Scientist: The target is a HAD family phosphatase from Propionibacteriaceae: MIRTVVFDFGKVLASGEGVIEEAAALLGVPEQDYARVYWAGRTAYDAGCSDAEYWTPVLAALGKPTTPEMIDRLARLDARLWAVMRPTARELLRDVRAAGRTVAVLSNAPFSVDLAFADADYAPDADLWFVSASMGIVKPNPAIYTRVEEGTETAAGEIAFIDDSALNVSAALRAGWTAHLWSSDADSRAWLTQIGVLPRR

The starting minibinder is: SEKEKKFKEHVEIFIASIKELAESMKEAEEMIKEFEEAIESGDPESIEEEMADMPQYIERFKEHFEALEFLYEFMQEMLKELQ

Predicted complex (target, then binder):
Amino acid sequence: MIRTVVFDFGKVLASGEGVIEEAAALLGVPEQDYARVYWAGRTAYDAGCSDAEYWTPVLAALGKPTTPEMIDRLARLDARLWAVMRPTARELLRDVRAAGRTVAVLSNAPFSVDLAFADADYAPDADLWFVSASMGIVKPNPAIYTRVEEGTETAAGEIAFIDDSALNVSAALRAGWTAHLWSSDADSRAWLTQIGVLPRR
Amino acid sequence: SEKEKKFKEHVEIFIASIKELAESMKEAEEMIKEFEEAIESGDPESIEEEMADMPQYIERFKEHFEALEFLYEFMQEMLKELQ
């Protein structure tokens, strides 16, 4: 029986609307140029490098000032935009909790985004928040799955997981979790119904 | 059957893993172009910067191959149970 449902945040619960467009506009650069440098160093940021360590190379590659003020501004904007949960995703979290399951989030995200999660009105709709930067471990590293098992006090065979990355899903399966590749909120709800977490209609 | 549905779902994950690997290979090709430009410039700092990116691609490829190997073995076991 599934006792804990673990959700990825990016894409799975949040659309990330504007994360490229608004920052590119703020910097006055083409979106494609910004997106390339934005993603290039993202893994280190998610693993716990500082705002300065991440944003300095991004700004330098775009020929922009690397001031503490600009770094803070970009970190805050990025975190604010990522921390917007879709209403239908929030409803799903609440329904899973109402069905008597523990709800956890497992996110590859930097410290700045972790802070935004803590301040969000939806923070209480998950029982536990596992953010990679705060743990110093990222998906699909096996250690992060063990950390979630320990933190939720749930055996691997009692965990269901939804993530948009095949690497992360495969690693969860390897850990003995039940896992599903995300495609939409409706698909997530259908799958959770299929595996007996949510009631059938 | 439920066993057939689970098997098909895991095949879909395997296919998605191959697509993610293909995307990573395209990104590595673009990194190689930037590395070639850095070599052409002769600037040691530019060369060092581009070399610093190489370990992340190597690690990503290793992760993809490990995932594919695991998924293949997992699907083989599931297939035995369908027969």

All structures and outcomes here are computed, not measured.

Is the I13L+Q56W design predicted to bind more strongly than the start?

Colleague: No, more weakly. Leu13 keeps isoleucine's contact with target Val169 and adds Ala166 and Leu181. Trp56 rests on target Thr43, whereas glutamine only grazed Ala40. Binder Glu9 loses its hydrogen bond to target His180, which may offset the added packing. The start remains the parent, the design we build on.

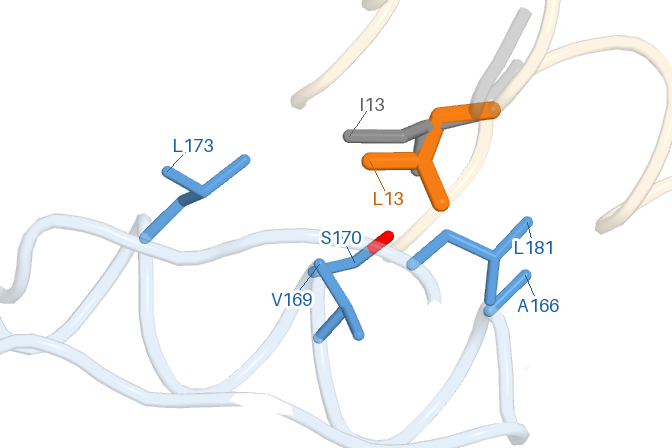
I13L near target Ala166, Val169 and Leu181, with the old side chain gray, the new one orange and target residues blue. The close-ups each come from a single predicted structure, whose polar contacts are dashed; the description keeps to bonds found in a majority of the models.

Scientist: Does S17N+D53L make the modelled association less stable?

Colleague: No, more stable. Ser17 only brushed target Ala166; the longer Asn17 packs against it and hydrogen-bonds to Ser170, although binder Leu71 loses its packing there. Position 53 has no lasting target contact either way, so asparagine is the likelier contributor. This becomes the parent.

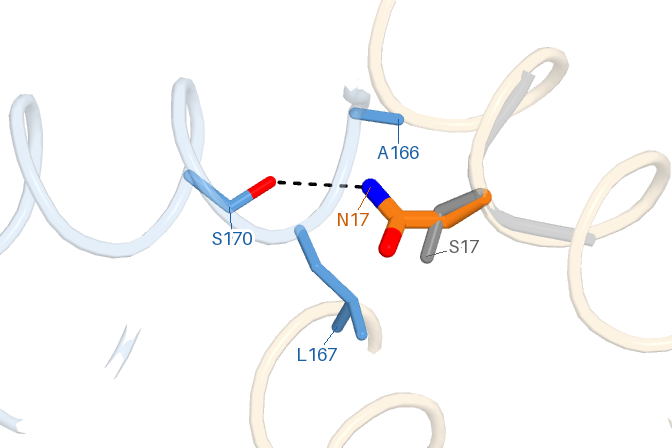
S17N beside target Ala166, Leu167 and Ser170.

Scientist: How does predicted binding shift, if at all, with A16L+R60K+E63D?

Colleague: Downward. Leu16 packs against target Leu181, which alanine only skimmed, and Asp63 keeps glutamate's contacts with Pro140 and Leu167. But Lys60 gives up arginine's faint touch on target Leu167, and binder Glu20 stops packing against target Ser165. No single replacement can be blamed.

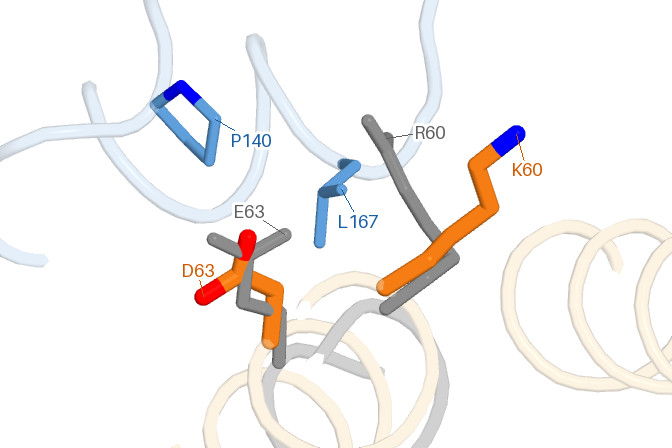
E63D and R60K near target Pro140 and Leu167.

Scientist: Does H10W+E20L+E66I cost us any predicted binding?

Colleague: Yes, binding is lost. Trp10 and Ile66 turn glancing contacts into packing on target Leu173 and Arg174, respectively. Leu20 lies against target Ala166 and Leu167, but its hydrocarbon side chain cannot replace glutamate's hydrogen bond to the Ala166 backbone, a plausible cost. Binder Glu63 also leaves target Leu167.

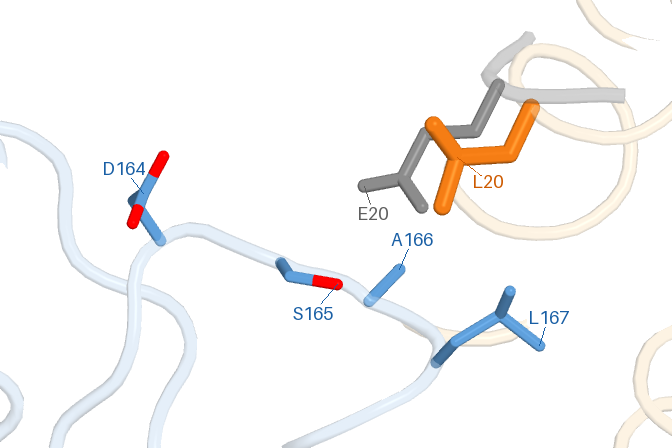
E20L beside target Asp164, Ser165, Ala166 and Leu167.

Scientist: Is K5L+H64F expected to bind more strongly than the parent?

Colleague: No, about equally. Phe64 covers target Leu167 as histidine did, so either ring seems to serve. Leu5 just reaches target Gln194, where lysine had no lasting contact. The parent stays.

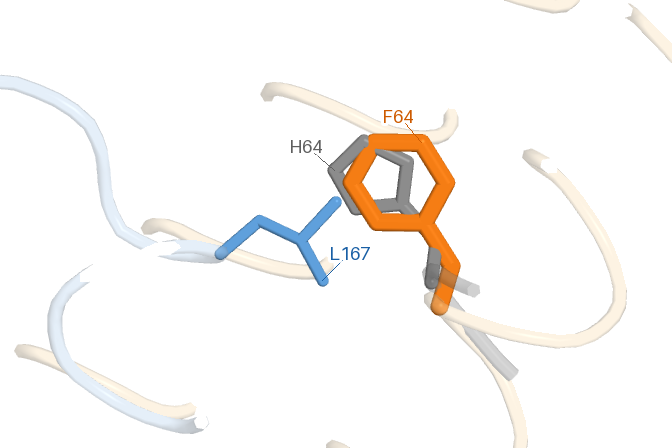
H64F beside target Leu167.

Scientist: Does E9I+I13W+E20S make the computed association less stable?

Colleague: Yes, far less stable, and the binder sits differently. Ile9 trades glutamate's faint contacts with target Trp191 and Gln194 for packing on Glu53 and Pro57. Trp13 leaves target Val169 for a patch including Val37, Ala40 and Tyr54. Ser20 loses the backbone bond to target Ala166 and only grazes Thr43. Perhaps tryptophan is too bulky for the original site and serine too short.

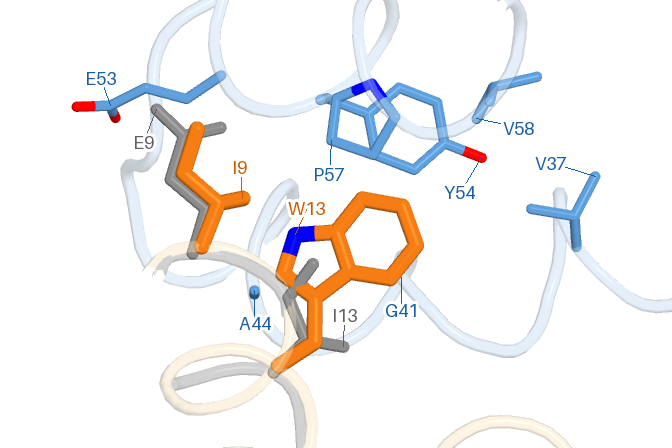
I13W and E9I, with the old binder laid onto the new pose, near target Val37, Glu53, Tyr54 and Pro57.

Scientist: Which way, if any, does H64F+F70W move predicted binding?

Colleague: It hardly moves. Phe64 still covers target Leu167, and Trp70 lies on Leu173 and Arg174 as phenylalanine did. Binder Glu20 gains a hydrogen bond to target Ser165 and binder Glu34 a salt bridge to target Arg36, while binder Asn17 loses its bond to target Ser170. These changes may cancel, and we keep the parent.

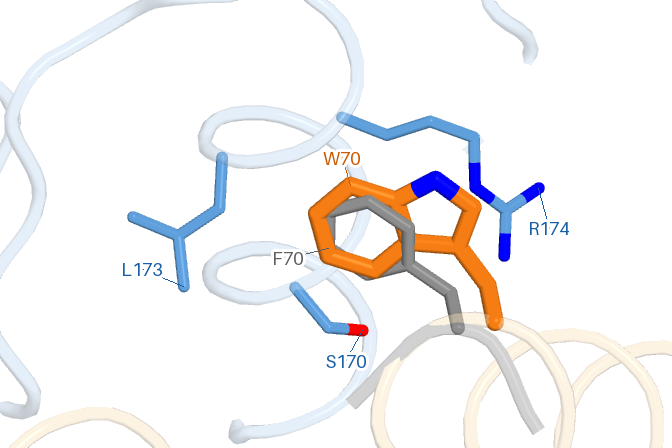
F70W near target Ser170, Leu173 and Arg174.

Scientist: Does N17S+E63R+H64N cost anything in modelled binding?

Colleague: No, binding roughly holds, in a shifted pose. Ser17 keeps the bond to target Ser170 and adds one to the Ala166 backbone, so asparagine isn't the only workable side chain. Arg63 leaves target Pro140 and Leu167 for Thr43, and Asn64 loses Leu167. New packing by binder His10 and Ile13 on target Leu173 may compensate. The parent is unchanged.

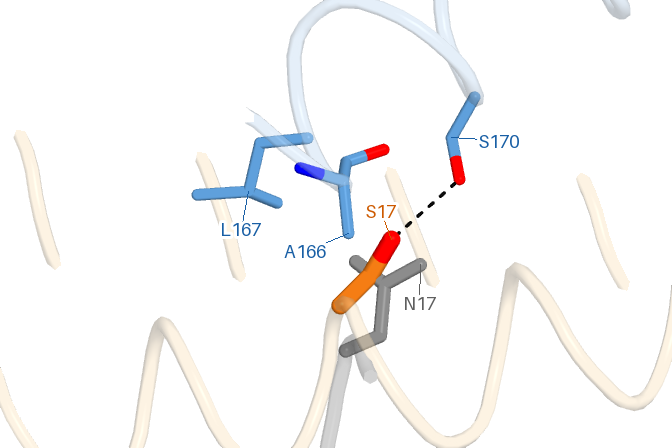
N17S beside target Ala166, Leu167 and Ser170.

Scientist: Is E9L+E20M+A67W a stronger binder in the predictions?

Colleague: No, much weaker, and it has no reliable placement, so I can't describe new contacts. Methionine gives up the polar group that bonded position 20 to target Ala166. Ala67 sat just within reach of target Leu167 and Ser170, where tryptophan may not fit. Glu9's light contacts offer little explanation.

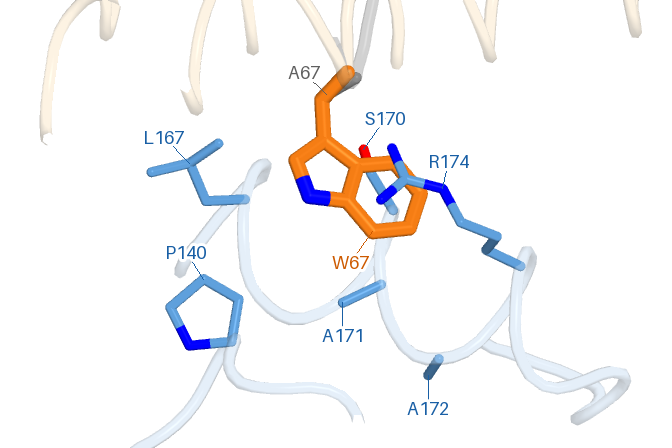
A67W, laid onto the parent's pose, near target Pro140, Leu167, Ser170 and Arg174.

Scientist: Is the association expected to be less stable with N17E+H64L+F70Q?

Colleague: Yes, much less, and the pose shifts. Glu17 still bonds to target Ser170, but Leu64 loses Leu167, and Gln70 swaps aromatic packing on Leu173 and Arg174 for a hydrogen bond to Arg174. Binder Glu63 also leaves target Pro140 and Leu167. The second helix's lost packing plausibly outweighs gains along the first.

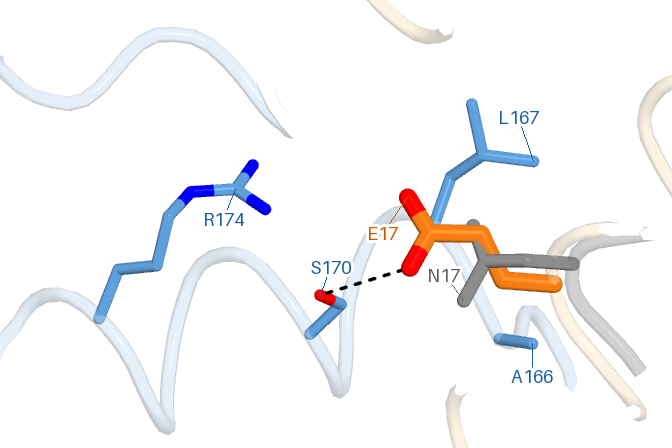
N17E near target Ala166, Leu167, Ser170 and Arg174.

Scientist: What shift, if any, is predicted for N17Y+L71E?

Colleague: A steep drop, with no dependable pose. Tyrosine may be too large for asparagine's place against target Ala166 and Ser170. Glutamate puts a charge where Leu71 brushed target Ser170 and Leu173, and could also disturb the binder's own packing.

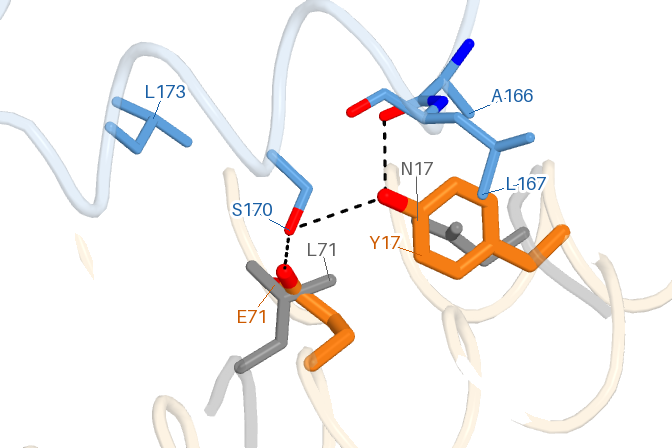
N17Y and L71E near target Ala166, Leu167, Ser170 and Leu173.

Scientist: Does E9Q+H64V+A67V cost us computed binding?

Colleague: Yes, a great deal, and the placement is again uncertain. Gln9 removes a charge near target Trp191 and Gln194. The valines replace the ring on target Leu167 and the small alanine beside it. Valine branches close to the backbone and suits helices poorly, which might matter here.

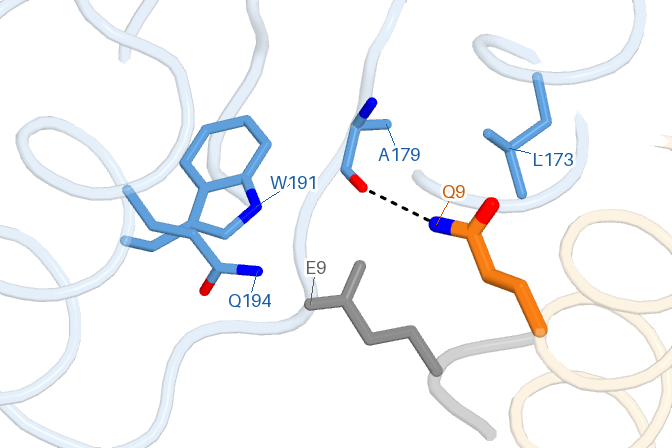
E9Q near target Leu173, Ala179, Trp191 and Gln194.

Scientist: Is E20Q+E63Q+F70W predicted to bind more strongly than the parent?

Colleague: Yes, more strongly. Gln20 keeps the backbone bond to target Ala166 and adds one to the Asp164 backbone, perhaps because an amide can donate as well as accept. Gln63 retains target Leu167 but not Pro140, and Trp70 keeps Leu173 and Arg174. Binder His10 and Ile13 gain packing on target Leu173, and Ile13 on Ser170 too. The credit can't be divided, and all three replacements enter the new parent.

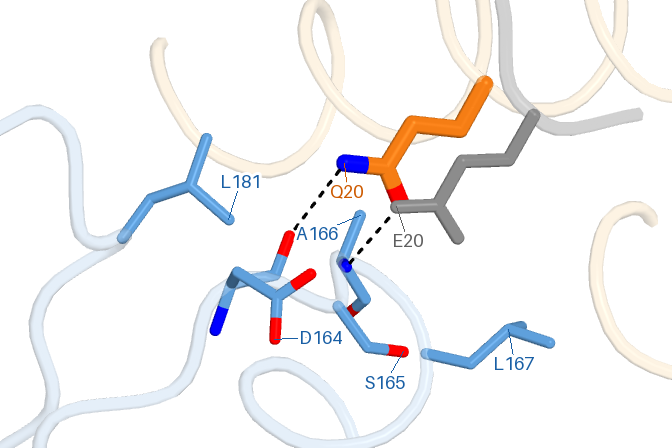
E20Q beside target Asp164, Ser165, Ala166 and Leu167.

Scientist: Does Q56K+W70F make the modelled association less stable?

Colleague: Yes, less stable. Phe70 touches the same target residues as tryptophan, and Lys56 still grazes target Trp39 but no longer Ala40. Binder Ile13 loses target Ser170, while binder Glu9 regains its bond to target His180. These contacts don't clearly explain the drop, and F70W brought no gain alongside H64F.

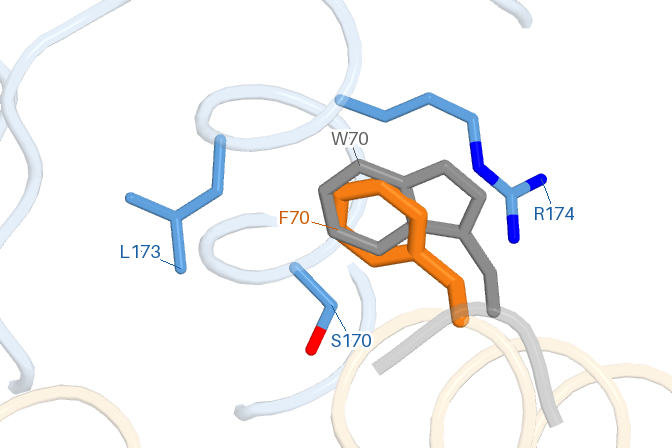
W70F near target Ser170, Leu173 and Arg174.

Scientist: Does predicted binding shift with H10Y+M75I?

Colleague: Not appreciably. Tyr10 rests on target Leu173 as histidine did, and neither side chain at 75 stays in contact with the target. Binder Glu9 again gains target His180 as binder Ile13 loses target Ser170. We keep the parent.

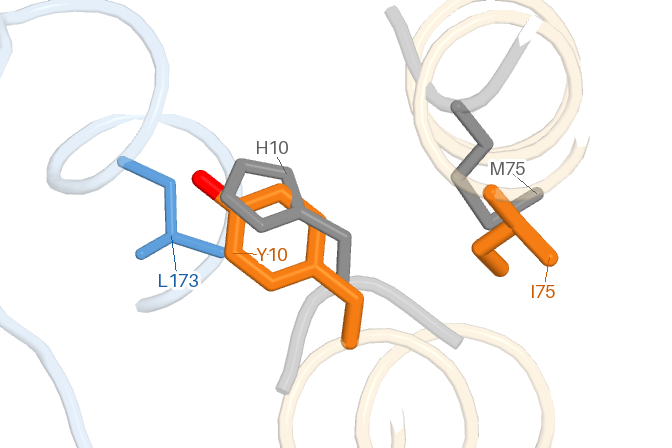
H10Y and M75I, with target Leu173.

Scientist: Does H10Y+M31L+E49V cost any expected binding?

Colleague: No, it holds about level. Tyr10 again takes over histidine's contact with target Leu173. Leu31 and Val49 merely skim target Arg36 and Ala61, respectively, from positions that had no lasting contact. The parent stands.

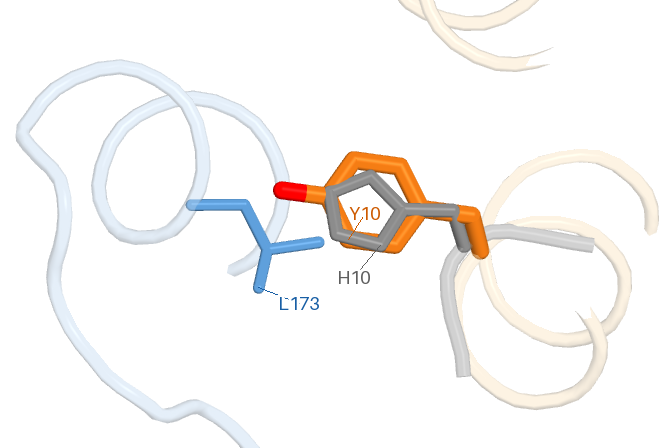
H10Y beside target Leu173.

Scientist: Which design comes out best overall?

Colleague: The one carrying S17N+D53L+E20Q+E63Q+F70W, which has a confidently modelled interface and is predicted to bind better than the start: SEKEKKFKEHVEIFIANIKQLAESMKEAEEMIKEFEEAIESGDPESIEEEMALMPQYIERFKQHFEALEWLYEFMQEMLKELQ

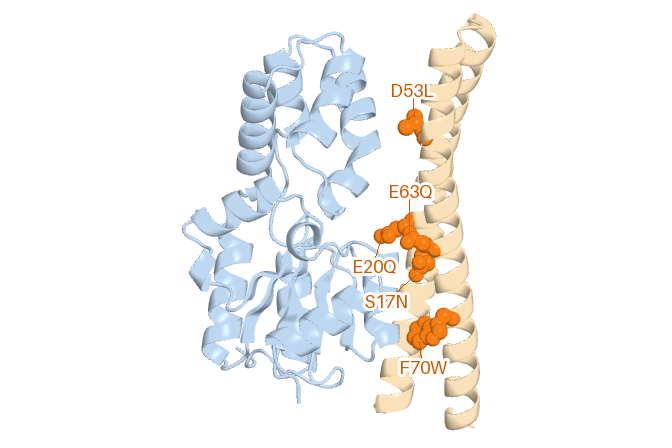
The final complex, with the target pale blue, the binder pale orange and side chains that differ from the start as orange spheres.

Scientist: What does this target want from a binder?

Colleague: The predictions favor two helices covering the target from Asp164 to Arg174. On the first, they favor histidine or tyrosine at 10 against target Leu173, isoleucine at 13 against Val169, a small hydrogen-bonding side chain at 17 for Ser170, and glutamine at 20 for the backbone of Asp164 and Ala166.

On the second, the best design sets Gln63 and His64 against target Leu167, with phenylalanine also tolerated at 64, and an aromatic ring at 70 over target Leu173 and Arg174. Binder Glu50 adds a salt bridge to target Arg36.

The predictions argue against bulky rings at 13 or 17, nonpolar or very short side chains at 20, and losing the ring at 70. Designs that enlarge binder Ala67 or replace Glu9 also fare badly. Every replacement came with others, so these preferences are inferences, but extra hydrophobic contact alone does not reliably improve predicted binding.